The target was human barrier-to-autointegration factor-like protein.

Target sequence: MDNMSPRLRAFLSEPIGEKDVCWVDGISHELAINLVTKGINKAYILLGQFLLMHKNEAEFQRWLICCFGATECEAQQTSHCLKEWCACFL

Starting minibinder sequence: NARAEILAEGDRDSGGLEADEQRRRFADLRKRLMDAADVELEAVKAAKPPGEPYTPQEVEDVLEPYVDVLEQLHAMQNALVAAAEARS

Here is the predicted structure of the unmutated complex.
Amino acid sequence: MDNMSPRLRAFLSEPIGEKDVCWVDGISHELAINLVTKGINKAYILLGQFLLMHKNEAEFQRWLICCFGATECEAQQTSHCLKEWCACFL
Amino acid sequence: NARAEILAEGDRDSGGLEADEQRRRFADLRKRLMDAADVELEAVKAAKPPGEPYTPQEVEDVLEPYVDVLEQLHAMQNALVAAAEARS
Repeated sequence: MDNMSPRLRAFLSEPIGEKDVCWVDGISHELAINLVTKGINKAYILLGQFLLMHKNEAEFQRWLICCFGATECEAQQTSHCLKEWCACFL
Repeated sequence: NARAEILAEGDRDSGGLEADEQRRRFADLRKRLMDAADVELEAVKAAKPPGEPYTPQEVEDVLEPYVDVLEQLHAMQNALVAAAEARS
């Protein structure tokens, strides 16, 4: 069974570049609006925050939930997406 | 500066290396690049009052040039790996 969602596969298929934050798997339309409103409009800015938290998934997820209203599912998907990106490109 | 040194090393003539050797070489370069980025991010953290969150602009300003180099390294690796596989 394929564990990787099509969206995650698409995100990993190219360098991160200047992709909008909505490209990151787990970022719903509503979550994207909240992120952009606070100035996090590009995927690499979100990646930067993940790296600042030393790839600590629990801390990163809590930050998304508490500060941007992410669901637990969205937060888990987002952190997984960034972790997989780091594994592929770092 | 670390970014320029890393790009210069990636661009160095490596004509005879096998695909796996190129992958390993660029993995080392990427690791060095991200270690340098981490140092800069920690310096931003150290310059702030304790507990003050990073702004998105602070994160963007530090990481933008590192993402640029990372993409250049990825393109170099892909080209050199493809050339090495074509020879074998």

All structures and binding effects here were computed, not measured, and reflect how a structure prediction model judged each interface.

The first candidate made three swaps in the binder: L to V at position 41, V to L at position 59 and E to Q at position 71. Originally, L41 lay against target L52, V59 against target I45 and G48, and E71 touched target P15 while hydrogen bonding to the backbone of G17. By the model, the candidate was less likely to bind, so the starting design remained the parent. It could not be placed reliably on the target, and no single swap could be blamed.

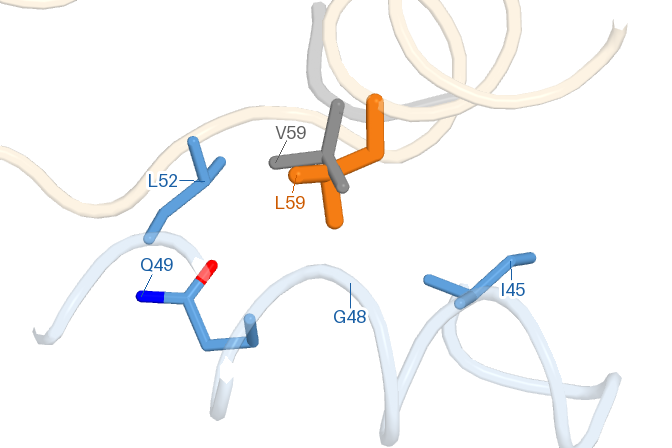
V to L at position 59 beside target I45, G48, Q49 and L52, with the old side chain gray, the new one orange and target residues blue. Only one of the repeated predictions is pictured each time, with dashes for its possible hydrogen bonds; the text follows the consensus of the predictions, so the two can differ.

Next came K to N at position 45, E to L at position 60 and L to W at position 63. Binder K45 had no regular partner, E60 formed a salt bridge with target K42, hydrogen bonded to Y44 and rested on Y44 and I45, and binder L63 covered target G48. The result was a predicted loss, with no dependable bound structure. Removing the acid or crowding G48 with tryptophan could each have contributed.

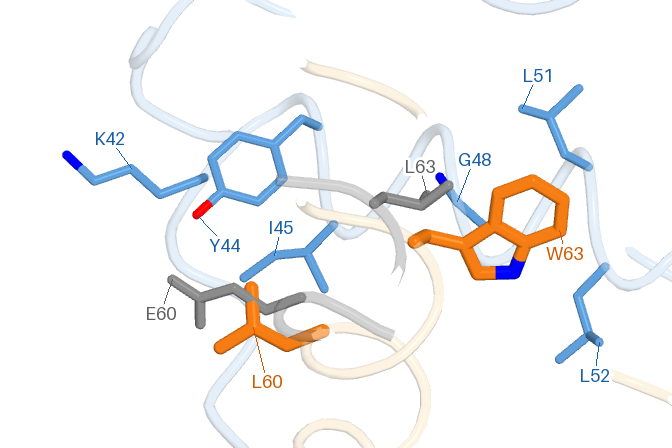
E to L at position 60 and L to W at position 63, near target K42, Y44, I45 and G48.

Another candidate combined D to R at position 38, K to L at position 45 and E to L at position 71. Of the old residues, only E71 consistently met the target, at P15 and the G17 backbone. Predicted binding was about level, and the parent stayed. Binder L45 reached target L52, while L71 lay on target G17 without the hydrogen bond. Binder R30 and E60 also lost hydrogen bonds, so added packing may have offset lost polar contacts.

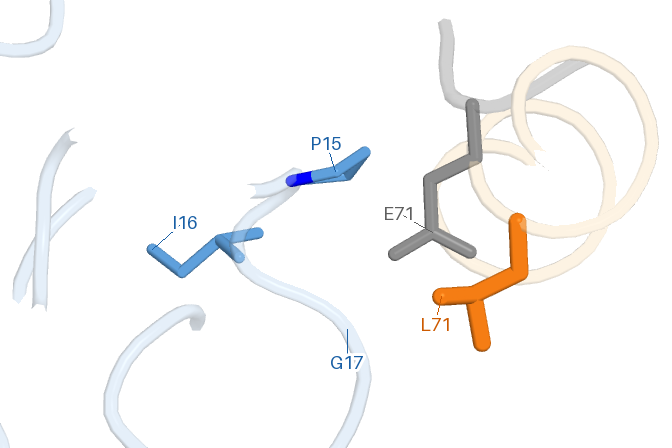
E to L at position 71, with target P15, I16 and G17.

The swaps A to K at position 27, L to M at position 63 and L to E at position 70 were tried together. In the binder's second helix, A27 had no lasting contact; in its third, L63 touched target G48 and L70 touched target W85 and L90. The model found this candidate more likely to bind, and it became the parent. M63 spread across target Y44, L47 and G48, E70 met target P15 and hydrogen bonded to the I16 backbone, and K27 only grazed the target's C-terminal end. Flexible methionine may have fitted the helix surface better, and a carboxylate can accept backbone hydrogen bonds that leucine cannot, but these effects were not separated.

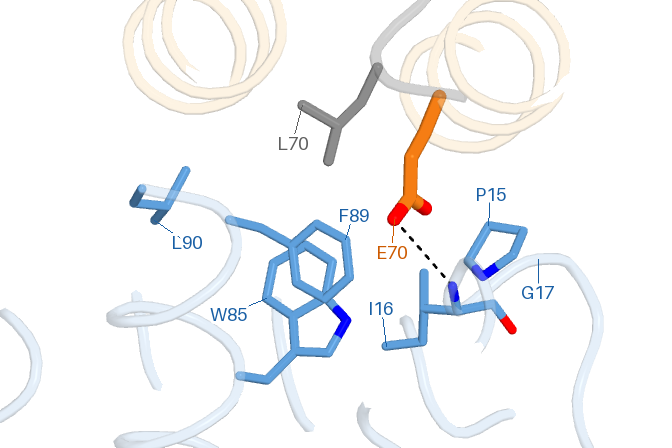
L to E at position 70, with target P15, I16, G17, W85 and L90.

That parent received M to L at position 34, M to F at position 63 and V to Y at position 67. M34 had rested on target W85 and L90, M63 on target Y44, L47 and G48, and V67 on target I16, G17 and Y44. A large predicted loss followed, and the model settled on no trustworthy arrangement. Two aromatic rings a helical turn apart may have overfilled the space around target Y44.

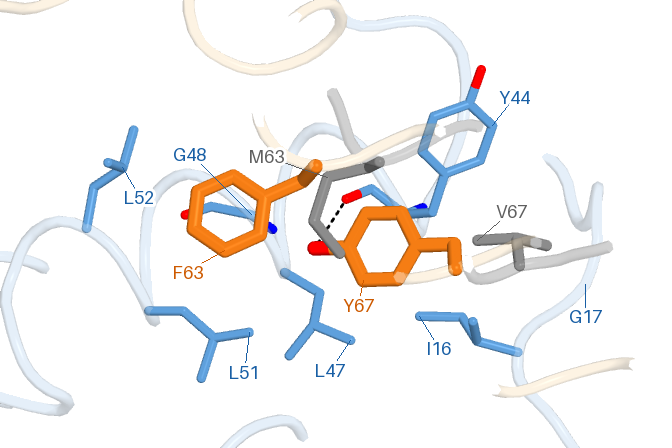
V to Y at position 67 and M to F at position 63, near target I16, G17, Y44, L47 and G48.

A candidate confined to the second helix carried K to F at position 27, R to F at position 30 and M to I at position 34. K27 had brushed target residues A87 through L90, R30 lay on target F89, and M34 on target W85 and L90. It was far less likely to bind, by the model. Its placement was too uncertain for contacts to explain why, though added hydrophobicity was evidently not enough.

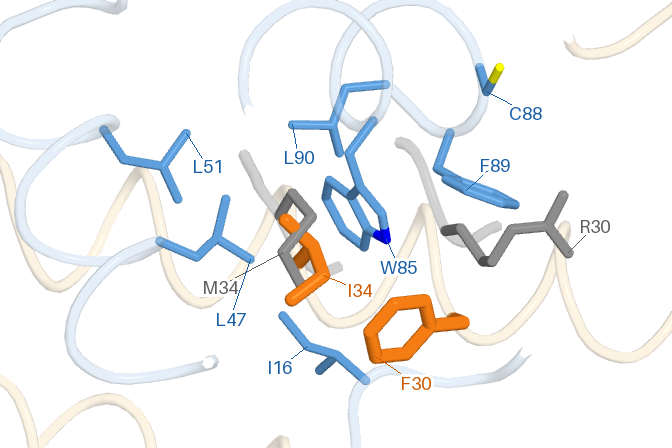
M to I at position 34 and R to F at position 30, near target W85, C88, F89 and L90.

R to H at position 30 was then joined with E to S at position 42 and E to Y at position 64. In the parent, R30 touched target F89, E42 hydrogen bonded to target H54, and E64 lay on target Y44, near the like charge of target E18. The prediction hardly moved, and the swaps were not kept. H30 met target W85 and F89, S42 lost contact, and Y64 only skimmed target E18 and Y44. Binder K45 took up a hydrogen bond to target H54, perhaps compensating for the one removed.

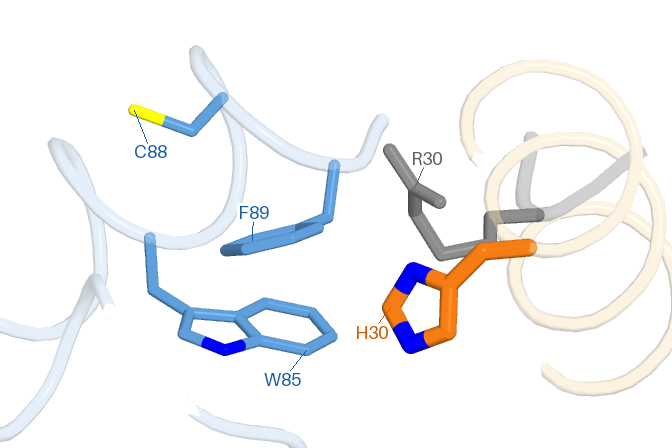
R to H at position 30, with target W85, C88 and F89.

Three isoleucines went in together: K to I at position 27, K to I at position 31 and E to I at position 64. K27 had been at the fringe of the target's C-terminus, K31 on target L90 and E64 on target Y44. The model saw neither clear gain nor clear loss, so the parent stood. I27 reached target L12, I31 covered target F89 and L90, and I64 stayed on Y44. Binder M34 and M63 lost touch with target L90 and Y44 respectively, suggesting that packing was merely redistributed.

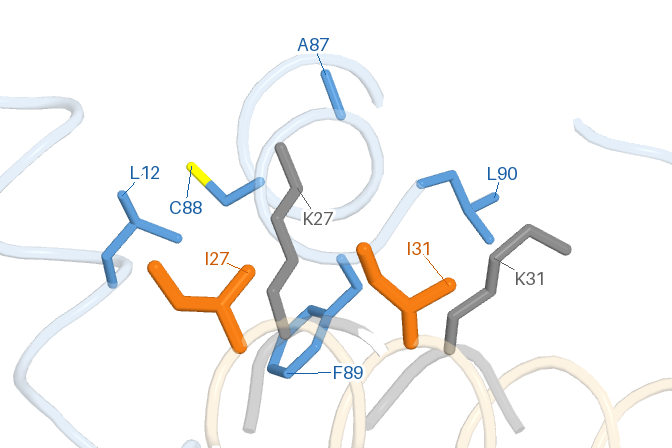
K to I at positions 31 and 27, with target L12, F89 and L90.

The next candidate had M to F at position 34, P to G at position 56 and V to I at position 59. M34 had contacted target W85 and L90, P56 target G39 and I40, and V59 target I45 and G48. This was a predicted gain, and all three swaps were carried forward. F34 added target L47 to its partners, I59 extended to target Q49 and L52, and G56 kept only glancing contact. The larger hydrophobic side chains plausibly filled space along the target helix, though the credit could not be divided.

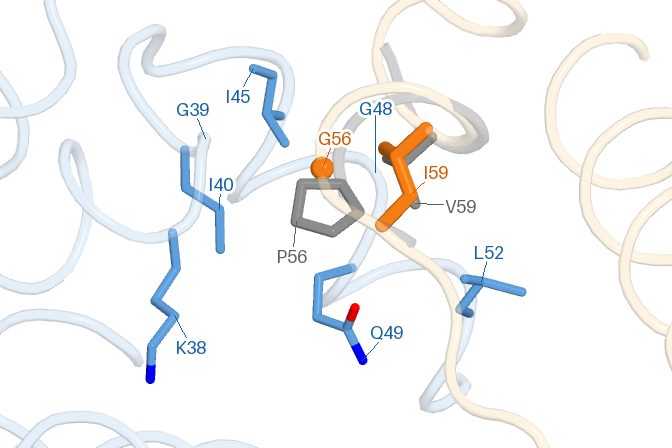
V to I at position 59 and P to G at position 56, near target G39, I40, I45, G48, Q49 and L52.

A single swap, Y to W at position 54, altered a binder loop residue that leaned on target L52. Predicted binding was essentially unchanged, and tyrosine stayed. W54 leaned on the same leucine while hydrogen bonds came and went along the binder's second helix. The larger ring apparently found nothing more to hold.

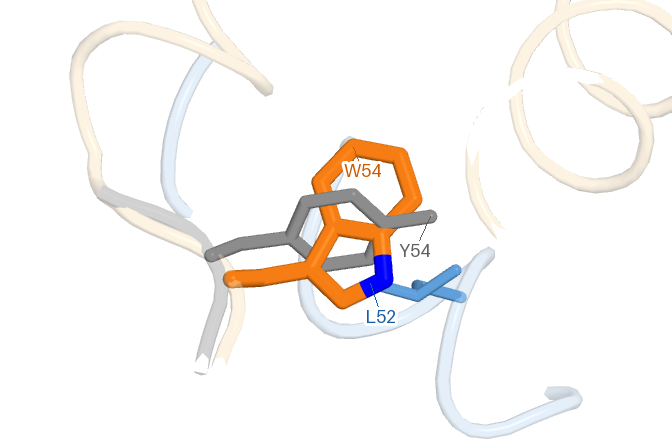
Y to W at position 54, with target L52.

M to F at position 63 was then made alone, replacing the methionine that spanned target Y44, L47 and G48. The model rated it less likely to bind. F63 kept Y44 and G48 but traded target L47 for L51, and binder K27 and R30 lost their hydrogen bonds to the target backbone, although others formed elsewhere. A rigid ring probably suited the surface over this glycine less well than a flexible chain.

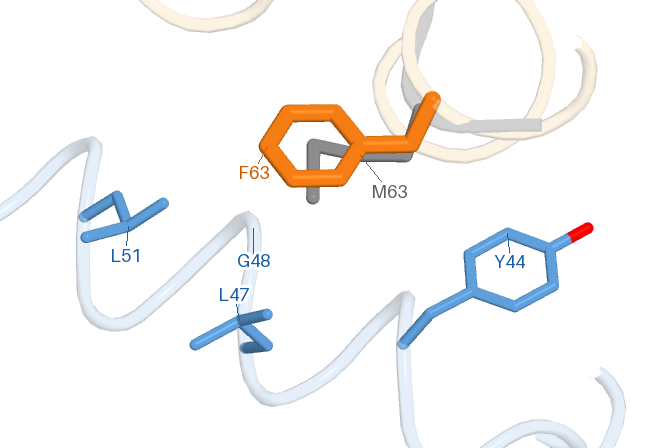
M to F at position 63, with target Y44, L47, G48 and L51.

With E to W at position 60, the binder gave up a glutamate that hydrogen bonded to target Y44 and lay against Y44 and I45. The predicted loss was large. No credible complex emerged, so the cause could only be inferred: the indole may have been too bulky, or the site may have preferred an acid.

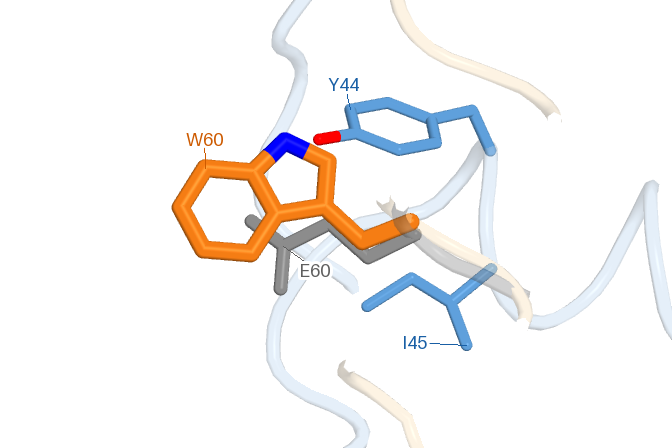
E to W at position 60, with target Y44 and I45.

Back in the loop, Y to L at position 54 replaced the tyrosine resting on target L52. By the model, this candidate was far more likely to bind, and it became the parent. L54 still touched only L52, but binder D38 now met target L51, and binder E70 added packing on target I16 and a hydrogen bond to the G17 backbone. Binder E60 lost its hydrogen bond to target Y44. A compact aliphatic side chain may have let both helices seat better than either aromatic did; the local contact alone did not explain so large an effect.

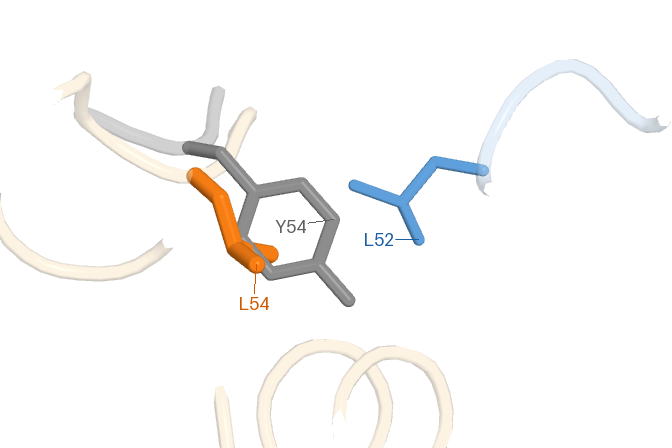
Y to L at position 54, with target L52.

E to I at position 70 changed a residue that lay against target P15, I16 and W85 and hydrogen bonded to the backbone of I16 and G17. A predicted loss resulted, and glutamate was retained. I70 made only faint contact with P15. Since isoleucine's side chain cannot hydrogen bond, this supported the view that the target loop's exposed backbone needed a polar partner.

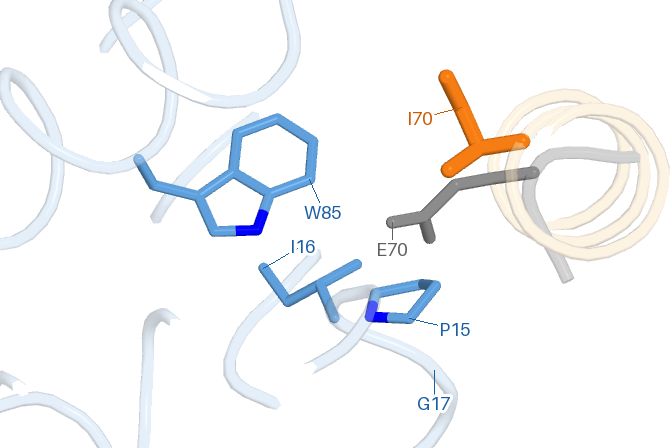
E to I at position 70, with target P15, I16, G17 and W85.

D to L at position 38 replaced an aspartate that sat against target L51. The model predicted a gain, making this the new parent. L38 touched both L51 and L52 of the target, with no contact changes elsewhere. The likely reason was that leucine matched this nonpolar patch and avoided the cost of stripping water from a charge.

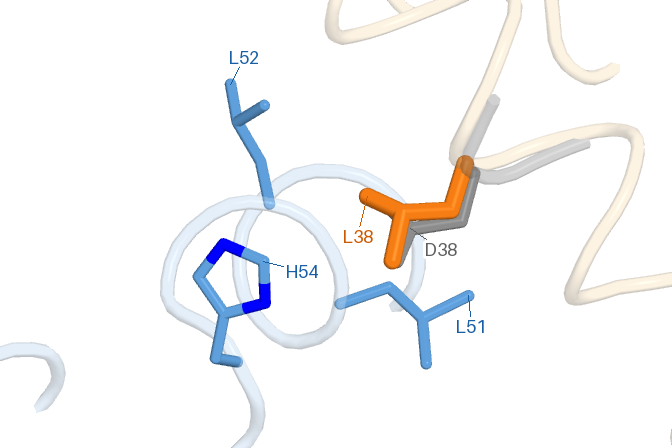
D to L at position 38, with target L51, L52 and H54.

One helical turn along, E to M at position 42 replaced the hydrogen bond partner of target H54. The candidate was about as likely to bind as its parent, by the model, and was not adopted. M42 only brushed target L52 and H54, while binder L38 slipped off L52 and R30 off target F89. As with the earlier serine, the glutamate's hydrogen bond seemed dispensable.

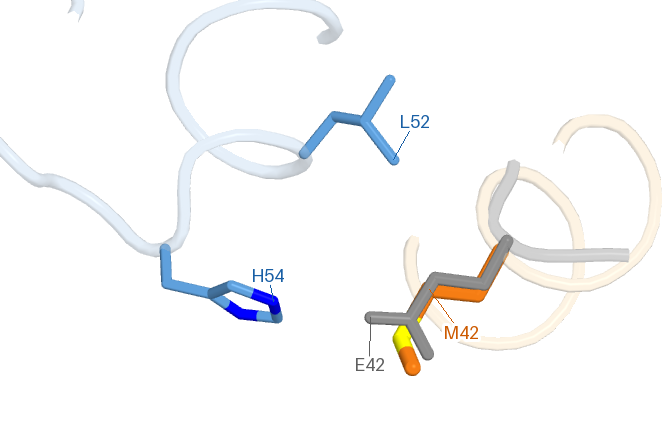
E to M at position 42, with target L52 and H54.

F to I at position 34 replaced a ring that contacted target L47, L51, W85 and L90. Predicted binding fell sharply. I34 held on to L51 and L90 but no longer reached L47 or W85, and binder K27, K31 and L38 also lost contacts. The short, branched side chain probably could not bridge the two target helices as phenylalanine had.

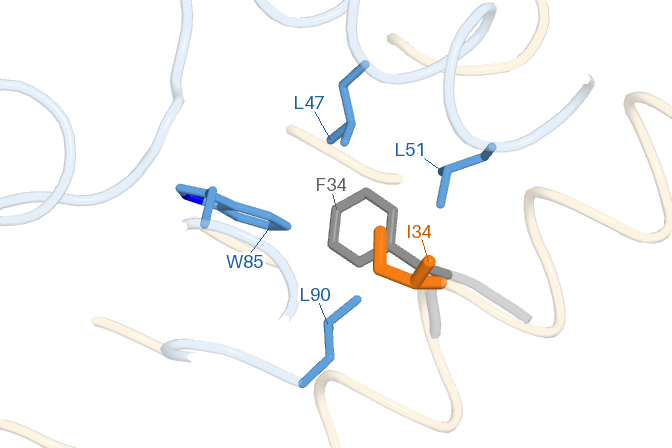
F to I at position 34, with target L47, L51, W85 and L90.

E to D at position 60 shortened the acid lying on target Y44 and I45. This made no appreciable difference to the prediction, and the parent was kept. D60 held both contacts and hydrogen bonded to Y44. Set beside the leucine and tryptophan candidates, this suggested that an acid of either length suited the site.

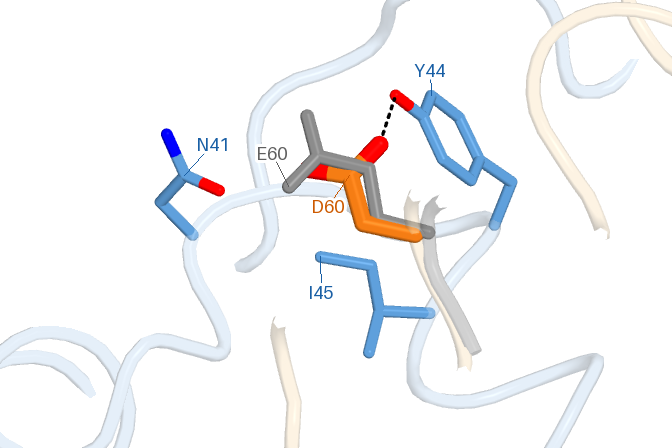
E to D at position 60, with target N41, Y44 and I45.

A further candidate combined K to D at position 31, K to I at position 45 and I to N at position 59. K31 had rested on target L90, K45 had grazed target L52, and I59 had covered target I45, G48 and Q49. The model judged it far less likely to bind. D31 scarcely reached L90, the new isoleucine met L52, and N59 hydrogen bonded to the backbone of target I45, still touching I45 and G48 but not Q49. Burying a polar amide, or placing an acid near the target's C-terminus, may have been costly, but neither was tested alone.

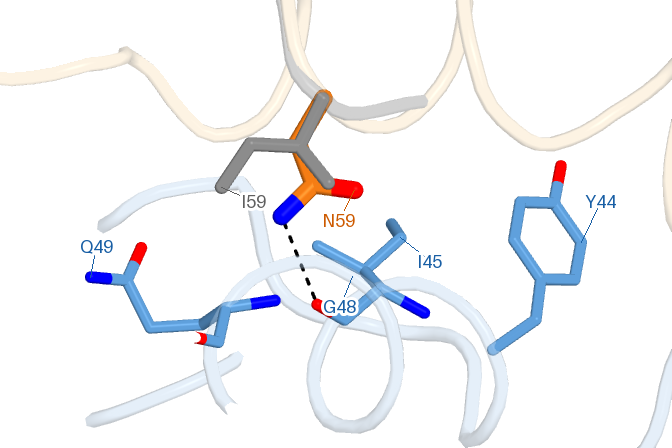
I to N at position 59, with target Y44, I45, G48 and Q49.

The best design overall was the parent formed by D to L at position 38, which by the model was far more likely to bind than the start and had a confidently predicted interface. It differed from the start in carrying K27, F34, L38, L54, G56, I59, M63 and E70.

Final sequence: NARAEILAEGDRDSGGLEADEQRRRFKDLRKRLFDAALVELEAVKAAKPPGEPLTGQEIEDVMEPYVDVEEQLHAMQNALVAAAEARS

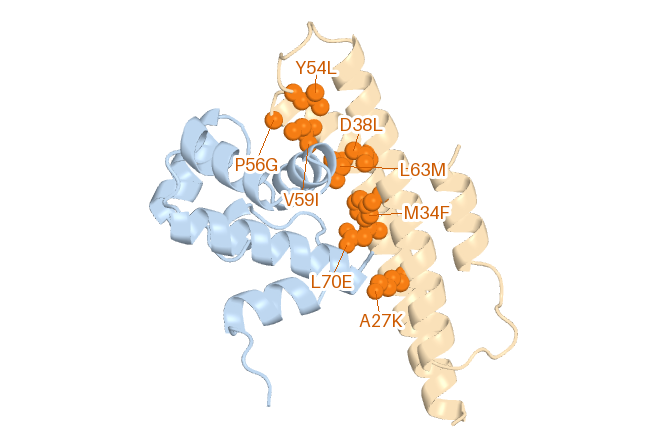
The whole final complex, with the target pale blue, the binder pale orange and side chains that differ from the start as orange spheres.

The predictions favored a binder that covered the target helix from Y44 to L52 with well-fitted hydrophobic side chains. Single swaps gave the clearest support to phenylalanine at binder position 34, bridging target L47 and L51 to W85 and L90; leucine at 38, on target L51 and L52; leucine at 54, on target L52; and flexible methionine at 63, over target G48. Isoleucine at 59 and valine at 67 fitted the same pattern, though they were only varied alongside other swaps. Among polar positions, the model favored glutamate at 70, facing the backbone of target I16 and G17, and accepted either acid at 60, beside target Y44. Binder positions 42 and 64 appeared tolerant.

The predictions argued against aromatic bulk at binder positions 54, 60 and 63, and against isoleucine in place of the ring at 34 or the acid at 70. They also disfavored leaving aspartate at 38 and, less certainly, introducing asparagine at 59 or tyrosine at 67.